Q: The target is an HTH LytTR-type domain-containing protein from Paenibacillus: MQQYLSVTKDIEGESGIVSLDGKDIIFLEWSGRLARLLVHTLDHTYYTMGTMKYWTTVLNNSDYRFEIVDRNNAVNVDRIKRLDPILCKAYFEDNLNKNSKYCTMAINRYRKLEREIVTSNPSIIVT

The starting design is an 88-residue minibinder: DDLVEELMELYNKVEEDNKDLLEDPDGDIDDYIDDVETLVHLASALKKLAKKTDPSSPRYKKIISFYKKVTTTITKNIPIIIEIKRAQ

Predicted complex (target, then binder):
């Protein structure tokens, strides 16, 4: 079942409503400075109101697998392609460059996630 | 590209989050513990990096100086964790 989120392309909502497919979301990020939930895809950052916990709950009850990995980040587990254990990062592309997006994690959450992912999806690259 | 710079960025993120947690009246001790554990991980990474670095180089001095900064921050946070636990 395809599930969509109503988001905006800008902080002020001047873009109007954008319907974003939940499967394209790579991670959620709360920005205290902006007072917005940032909704990241590979190529764009979108914005919405509400807490990370609320949206993680919504998405997980819509058949997605989001994990809260620190105070400000929730990652889409099924979109992870690469993990960096030194820097506690998840990447969402096989071929990385300077502009590749990443999601950071607390070390304890990183370790838990790594164990679960490597067991269930051995194609994930840990570098 | 420069691992030392990337580790410094990780440190700065943790310090910023830690400041926000101390100012948050609803702050969760588990989030604070997560930050301290991440600092311990960072110190371990710096120690390993120092072992692979020429001790006479400016890079080595930068790594050791940063390592000392990280361990000082860890030591400062232990009494804070104890105090938060007592308040609960």
């Amino acid at each position: 079942m395809q599930q969509y989120l109503s988001v905006t392309k800008d902080i002020e909502g001047e873009s109007g409503i954008v319907s974003l497919d939940g499967k394209d979301i790579i991670f959620l990020e709360w920005s205290g400075r902006l007072a917005r939930l940032l909704v990241h895809t590979l190529d764009h950052t979108y914005y919405t109101m509400g807490t990370m916990k609320y949206w993680t709950t919504v998405l997980n009850n819509s058949d997605y697998r989001f994990e809260i990995v620190d105070r400000n980040n929730a990652v889409n587990v099924d979109r992870i392609k690469r993990l960096d254990p030194i820097l506690c990062k998840a990447y969402f592309e096989d071929n990385l460059n300077k502009n590749s997006k990443y999601c950071t994690m607390a070390i304890n959450r990183y370790r838990k996630l790594e164990r679960e992912i490597v067991t269930s999806n051995p194609s994930i690259i840990v570098t | 590209d420069d691992l030392v710079e990337e580790l410094m960025e990780l440190y700065n993120k943790v310090e910023e989050d830690n400041k926000d947690l101390l100012e948050d009246p609803d702050g969760d001790i588990d989030d604070y513990i997560d930050d301290v554990e991440t600092l311990v991980h960072l110190a371990s990474a710096l120690k390993k990096l120092a072992k692979k670095t020429d001790p006479s180089s400016p890079r080595y001095k930068k790594i050791i100086s940063f390592y000392k900064k990280v361990t000082t921050t860890i030591t400062k946070n232990i009494p804070i964790i104890i105090e938060i636990k007592r308040a609960q």

How does it sit?

A: The binder's first helix lies against target Leu87, Lys89, Thr104 and Arg71. Its second meets Arg71, Pro85, Ile86 and Ala106 through Arg109. Residues discussed here with numbers up to 41 are the binder's; those from 68 onward are the target's. All structures are models, so every effect on binding is computed, not measured.

Q: The first trial combines E9K and H41K. Glu9 has no steady contact; His41 hydrogen-bonds to the backbone of target Pro85 and Ile86 and rests against Ile86 and Ile107. What happens?

A: Predicted affinity is much lower, and no reliable pose emerges. A charged lysine may suit this nonpolar spot poorly, though Lys9 could contribute.

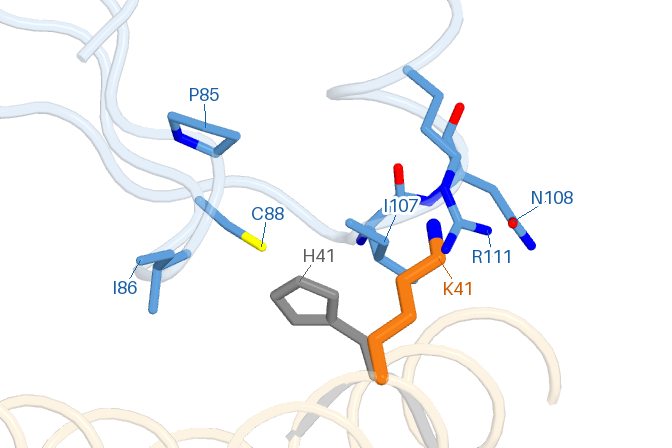
H41K, overlaid on the baseline's pose near Pro85, Ile86 and Ile107, with the old side chain gray, the new orange and target residues blue. Each close-up shows one of several predicted models, with close polar atoms joined by dashes; a bond that most other predictions lack is treated as absent in the text.

Q: What about D34Y with E37D? Asp34 touches target Ala106 and forms a salt bridge with Arg109; Glu37 leans on Asn108.

A: The pair is expected to reduce affinity. Tyr34 lies against Asn108 and Arg109, while Asp37 only grazes the target. Losing Asp34's charge may matter, even though binder Asp31 now pairs with Arg109.

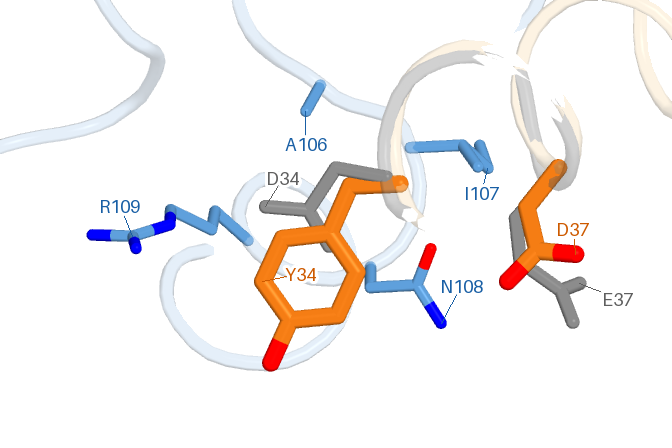
D34Y and E37D beside Ala106, Asn108 and Arg109.

Q: Suppose E37D comes with L10F instead, replacing a leucine that contacts target Leu87?

A: Predicted affinity increases, and both mutations enter the baseline. Phe10 reaches Cys88 as well as Leu87, and Asp37 hydrogen-bonds to Asn108. Fuller nonpolar packing and the new bond could each help.

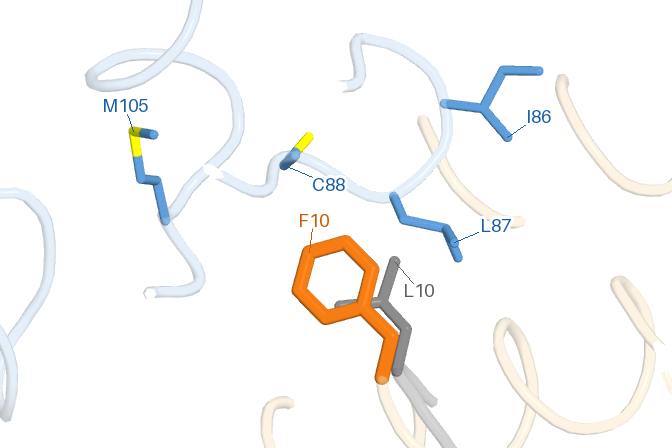
L10F beside Ile86, Leu87 and Cys88.

Q: Next come F10W, at that Leu87 and Cys88 contact, and D31K, where aspartate lies against target Arg71.

A: Predicted affinity decreases sharply, with no dependable pose. Tryptophan may be too bulky, or lysine may repel Arg71.

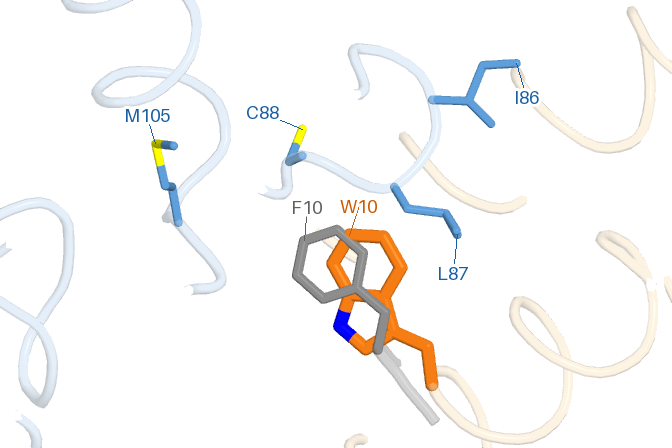
F10W near Leu87 and Cys88.

Q: How does L7E fare? Leu7 sits against target Leu87.

A: It is expected to reduce affinity greatly, and the model cannot place the binder with confidence. A charge probably fits badly against that hydrophobic side chain.

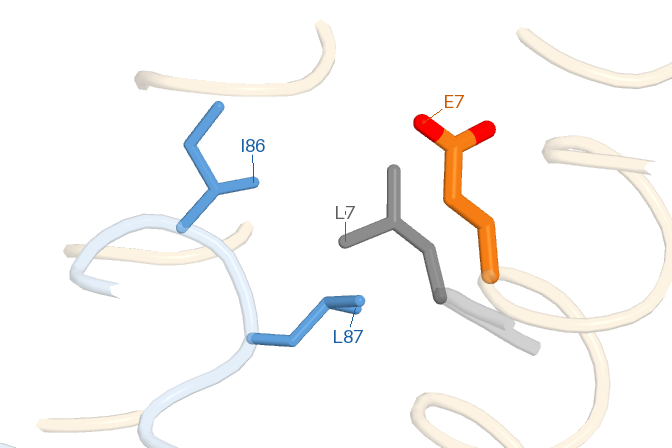
L7E, overlaid on the baseline's pose near Ile86 and Leu87.

Q: And L7I at the same contact, with H41T? His41 now touches target Cys88 alongside its earlier partners.

A: Predicted affinity is far lower, and the pose is uncertain. Threonine may be too short to replace histidine's contacts, and isoleucine branches differently from leucine; either could be responsible.

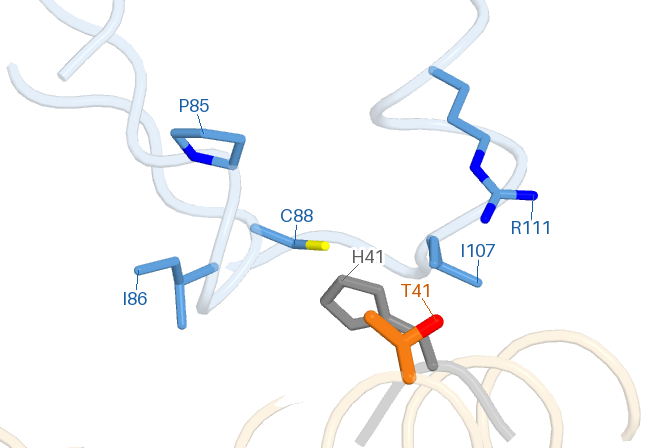
H41T near Pro85, Ile86, Cys88 and Ile107.

Q: What do K13Y and D20E do? Lys13 only brushes target Tyr102 and Thr104, as Asp20 does Arg71.

A: Together they are expected to enhance affinity, and both are kept. Tyr13 hydrogen-bonds to Asp70 and Asn73 and rests on Thr104. The longer Glu20 forms a salt bridge with Arg71. Either gain might offset the loss of binder Glu6's bridge to Lys89.

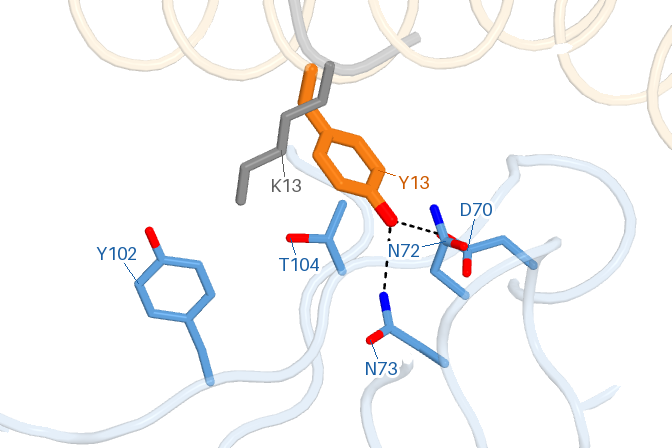
K13Y among Asp70, Asn73 and Thr104.

Q: Then D31Y alone, replacing the aspartate against target Arg71?

A: Predicted affinity is higher, so Tyr31 joins the baseline. Its ring spreads across Ile68, Asp70 and Arg71, and binder Tyr13 adds a hydrogen bond to Asn72. The broader contact is the likely benefit.

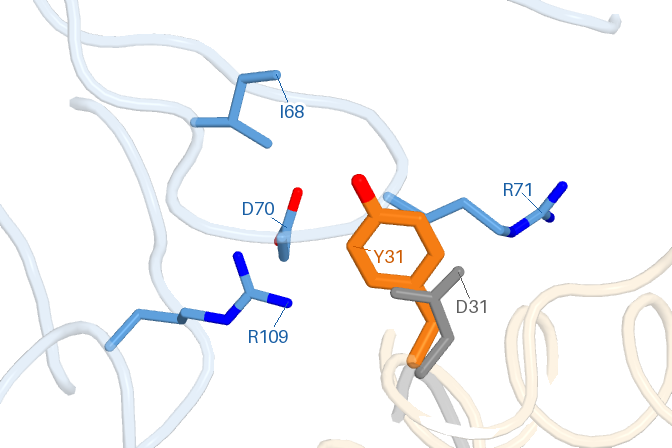
D31Y beside Ile68, Asp70 and Arg71.

Q: What about Y13L? Tyr13 bonds to target Asp70, Asn72 and Asn73 and touches Thr104.

A: Predicted affinity is essentially unchanged, and Tyr13 stays. Leu13 merely skims Thr104, so those hydrogen bonds seem to add little overall. The earlier gain may owe more to Glu20 or to removing Lys13.

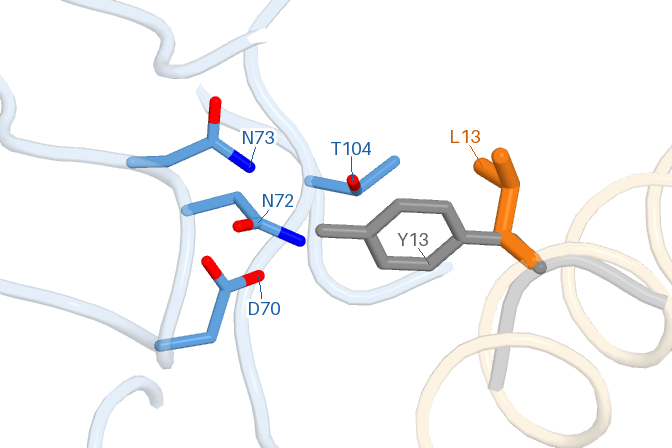
Y13L near Asp70, Asn72, Asn73 and Thr104.

Q: Consider L7Y with D30E. Leu7 contacts target Leu87, and Asp30 hardly reaches Arg109.

A: Predicted affinity decreases substantially. Tyr7 touches Ile86 and Leu87, and Glu30 remains marginal. Binder Leu3 loses Leu87 and His41 loses Cys88, suggesting that the larger ring disturbs neighboring packing.

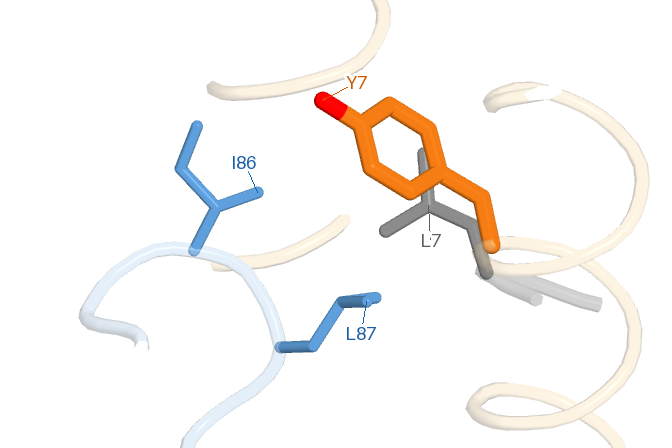
L7Y beside Ile86 and Leu87.

Q: How about F10W with D17E? Phe10 now touches target Leu87, Cys88 and Thr104; Asp17 forms a salt bridge with Arg71 and a hydrogen bond with Asn72.

A: This is expected to reduce affinity markedly. Trp10 keeps Leu87 and Cys88 but loses Thr104. Glu17 still touches Arg71 but makes neither polar bond. Both larger side chains may fit less well.

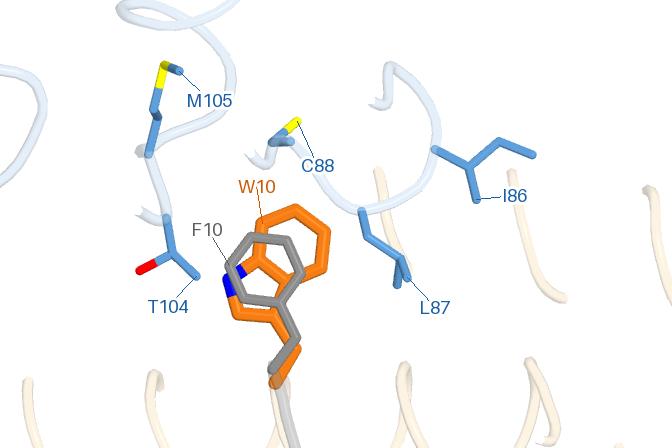
F10W near Leu87, Cys88 and Thr104.

Q: And D17Q with E20V, changing two residues that form salt bridges with target Arg71?

A: Predicted affinity is lower. Gln17 keeps the Asn72 bond and touches Asp70, while Val20 scarcely meets Arg71. Binder Asp24 picks up a bridge to Arg71, apparently not enough to replace two.

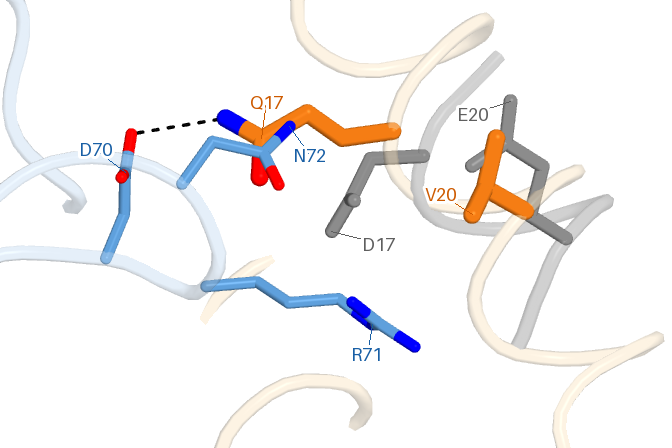
D17Q and E20V near Asp70, Arg71 and Asn72.

Q: What follows from Y31R and H41N? Tyr31 covers target Ile68, Asp70 and Arg71; His41 bonds to Ile86's backbone and touches Ile86, Cys88 and Ile107.

A: Predicted affinity decreases steeply, with no trustworthy pose. Arg31 might repel Arg71, and asparagine might fill histidine's place poorly.

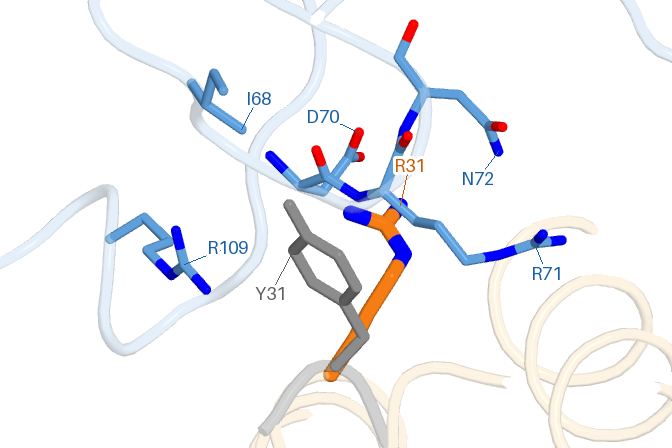
Y31R, overlaid on the baseline's pose near Ile68, Asp70 and Arg71.

Q: Now F10W, at the Leu87, Cys88 and Thr104 contact, comes with D37N. Asp37 hydrogen-bonds to target Asn108.

A: Predicted affinity is much lower. Trp10 loses Thr104, Asn37 only grazes Ile107 and Asn108, and binder His41 stops packing against Ile86. All three Trp10 variants fare badly, which suggests crowding, although none tests it alone.

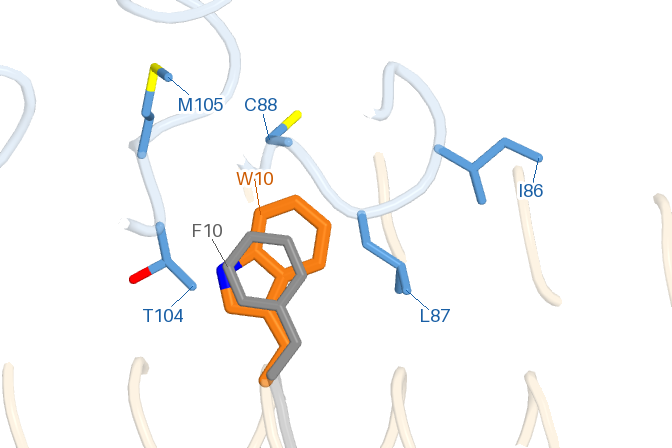
F10W beside Ile86, Leu87, Cys88 and Thr104.

Q: What does L7N do at the contact with target Leu87?

A: It is expected to reduce affinity severely, leaving the pose unresolved. Asparagine is uncharged, so with L7E this points to a need for leucine's nonpolar surface.

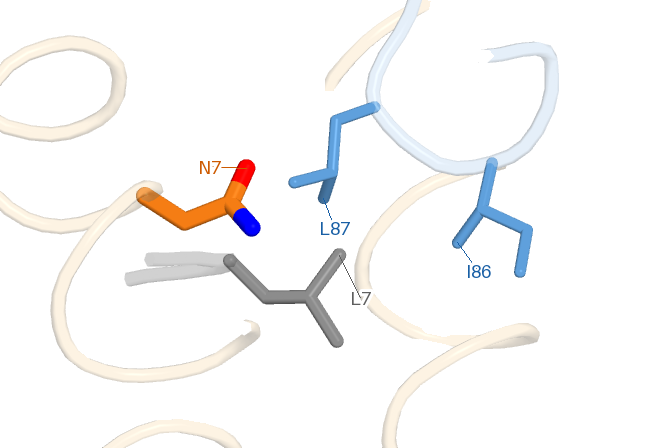
L7N near Ile86 and Leu87.

Q: And D37F with H41M? Asp37 bonds to target Asn108, and His41 to Ile86's backbone beside Cys88 and Ile107.

A: Predicted affinity is far lower, and no convincing pose forms. Neither new side chain can make those hydrogen bonds, a plausible cause.

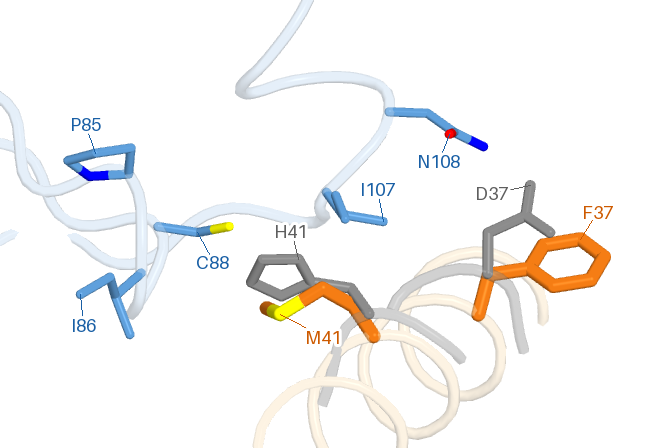
D37F and H41M near Ile86, Cys88, Ile107 and Asn108.

Q: What about D34S? Asp34 touches target Ala106 and pairs with Arg109.

A: Predicted affinity decreases. Ser34 hydrogen-bonds to Asn108, but the salt bridge disappears and binder Asp37 loses its hold on Asn108. As with D34Y, an acid seems better suited here.

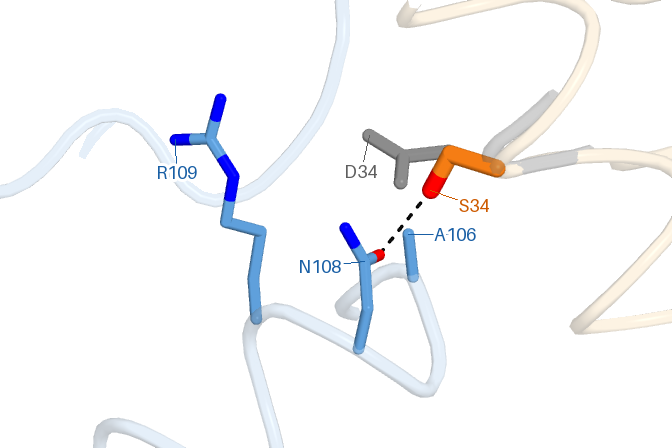
D34S near Ala106, Asn108 and Arg109.

Q: Which design is best overall?

A: The one carrying L10F, K13Y, D20E, D31Y and E37D. Its modeled interface is confident, and its predicted affinity is much higher than the starting design's.

Its sequence is: DDLVEELMEFYNYVEEDNKELLEDPDGDIDYYIDDVDTLVHLASALKKLAKKTDPSSPRYKKIISFYKKVTTTITKNIPIIIEIKRAQ

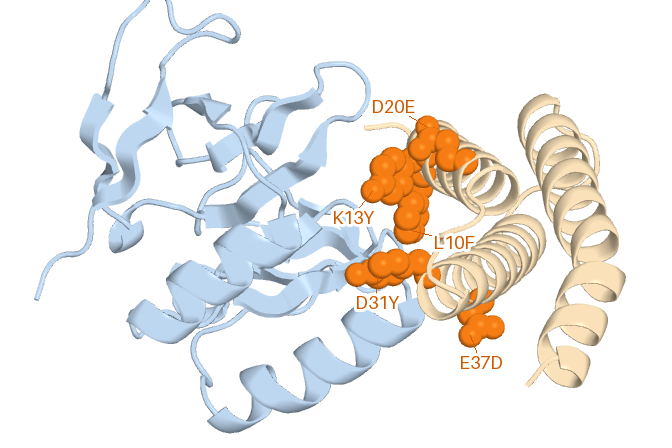
The final complex, with the target pale blue, the binder pale orange and the changed side chains as orange spheres.

Q: What does this target want from a binder?

A: The predictions favor nonpolar packing around target Leu87, supplied by binder Leu3, Leu7 and Phe10. They favor keeping His41 against Ile86, Cys88 and Ile107, though it is never mutated alone. Around Arg71, they favor the acids Asp17 and Glu20 plus Tyr31's broad ring. Asp34 suits Arg109, and Asp37 suits Asn108. Position 13 accepts tyrosine or leucine.

The predictions argue against polar residues at position 7 and against removing the acid at 34. Less certainly, because the mutations come in pairs, they disfavor larger rings at 7 and 10, positive charge at 31, and losing the acids at 17, 20 and 37.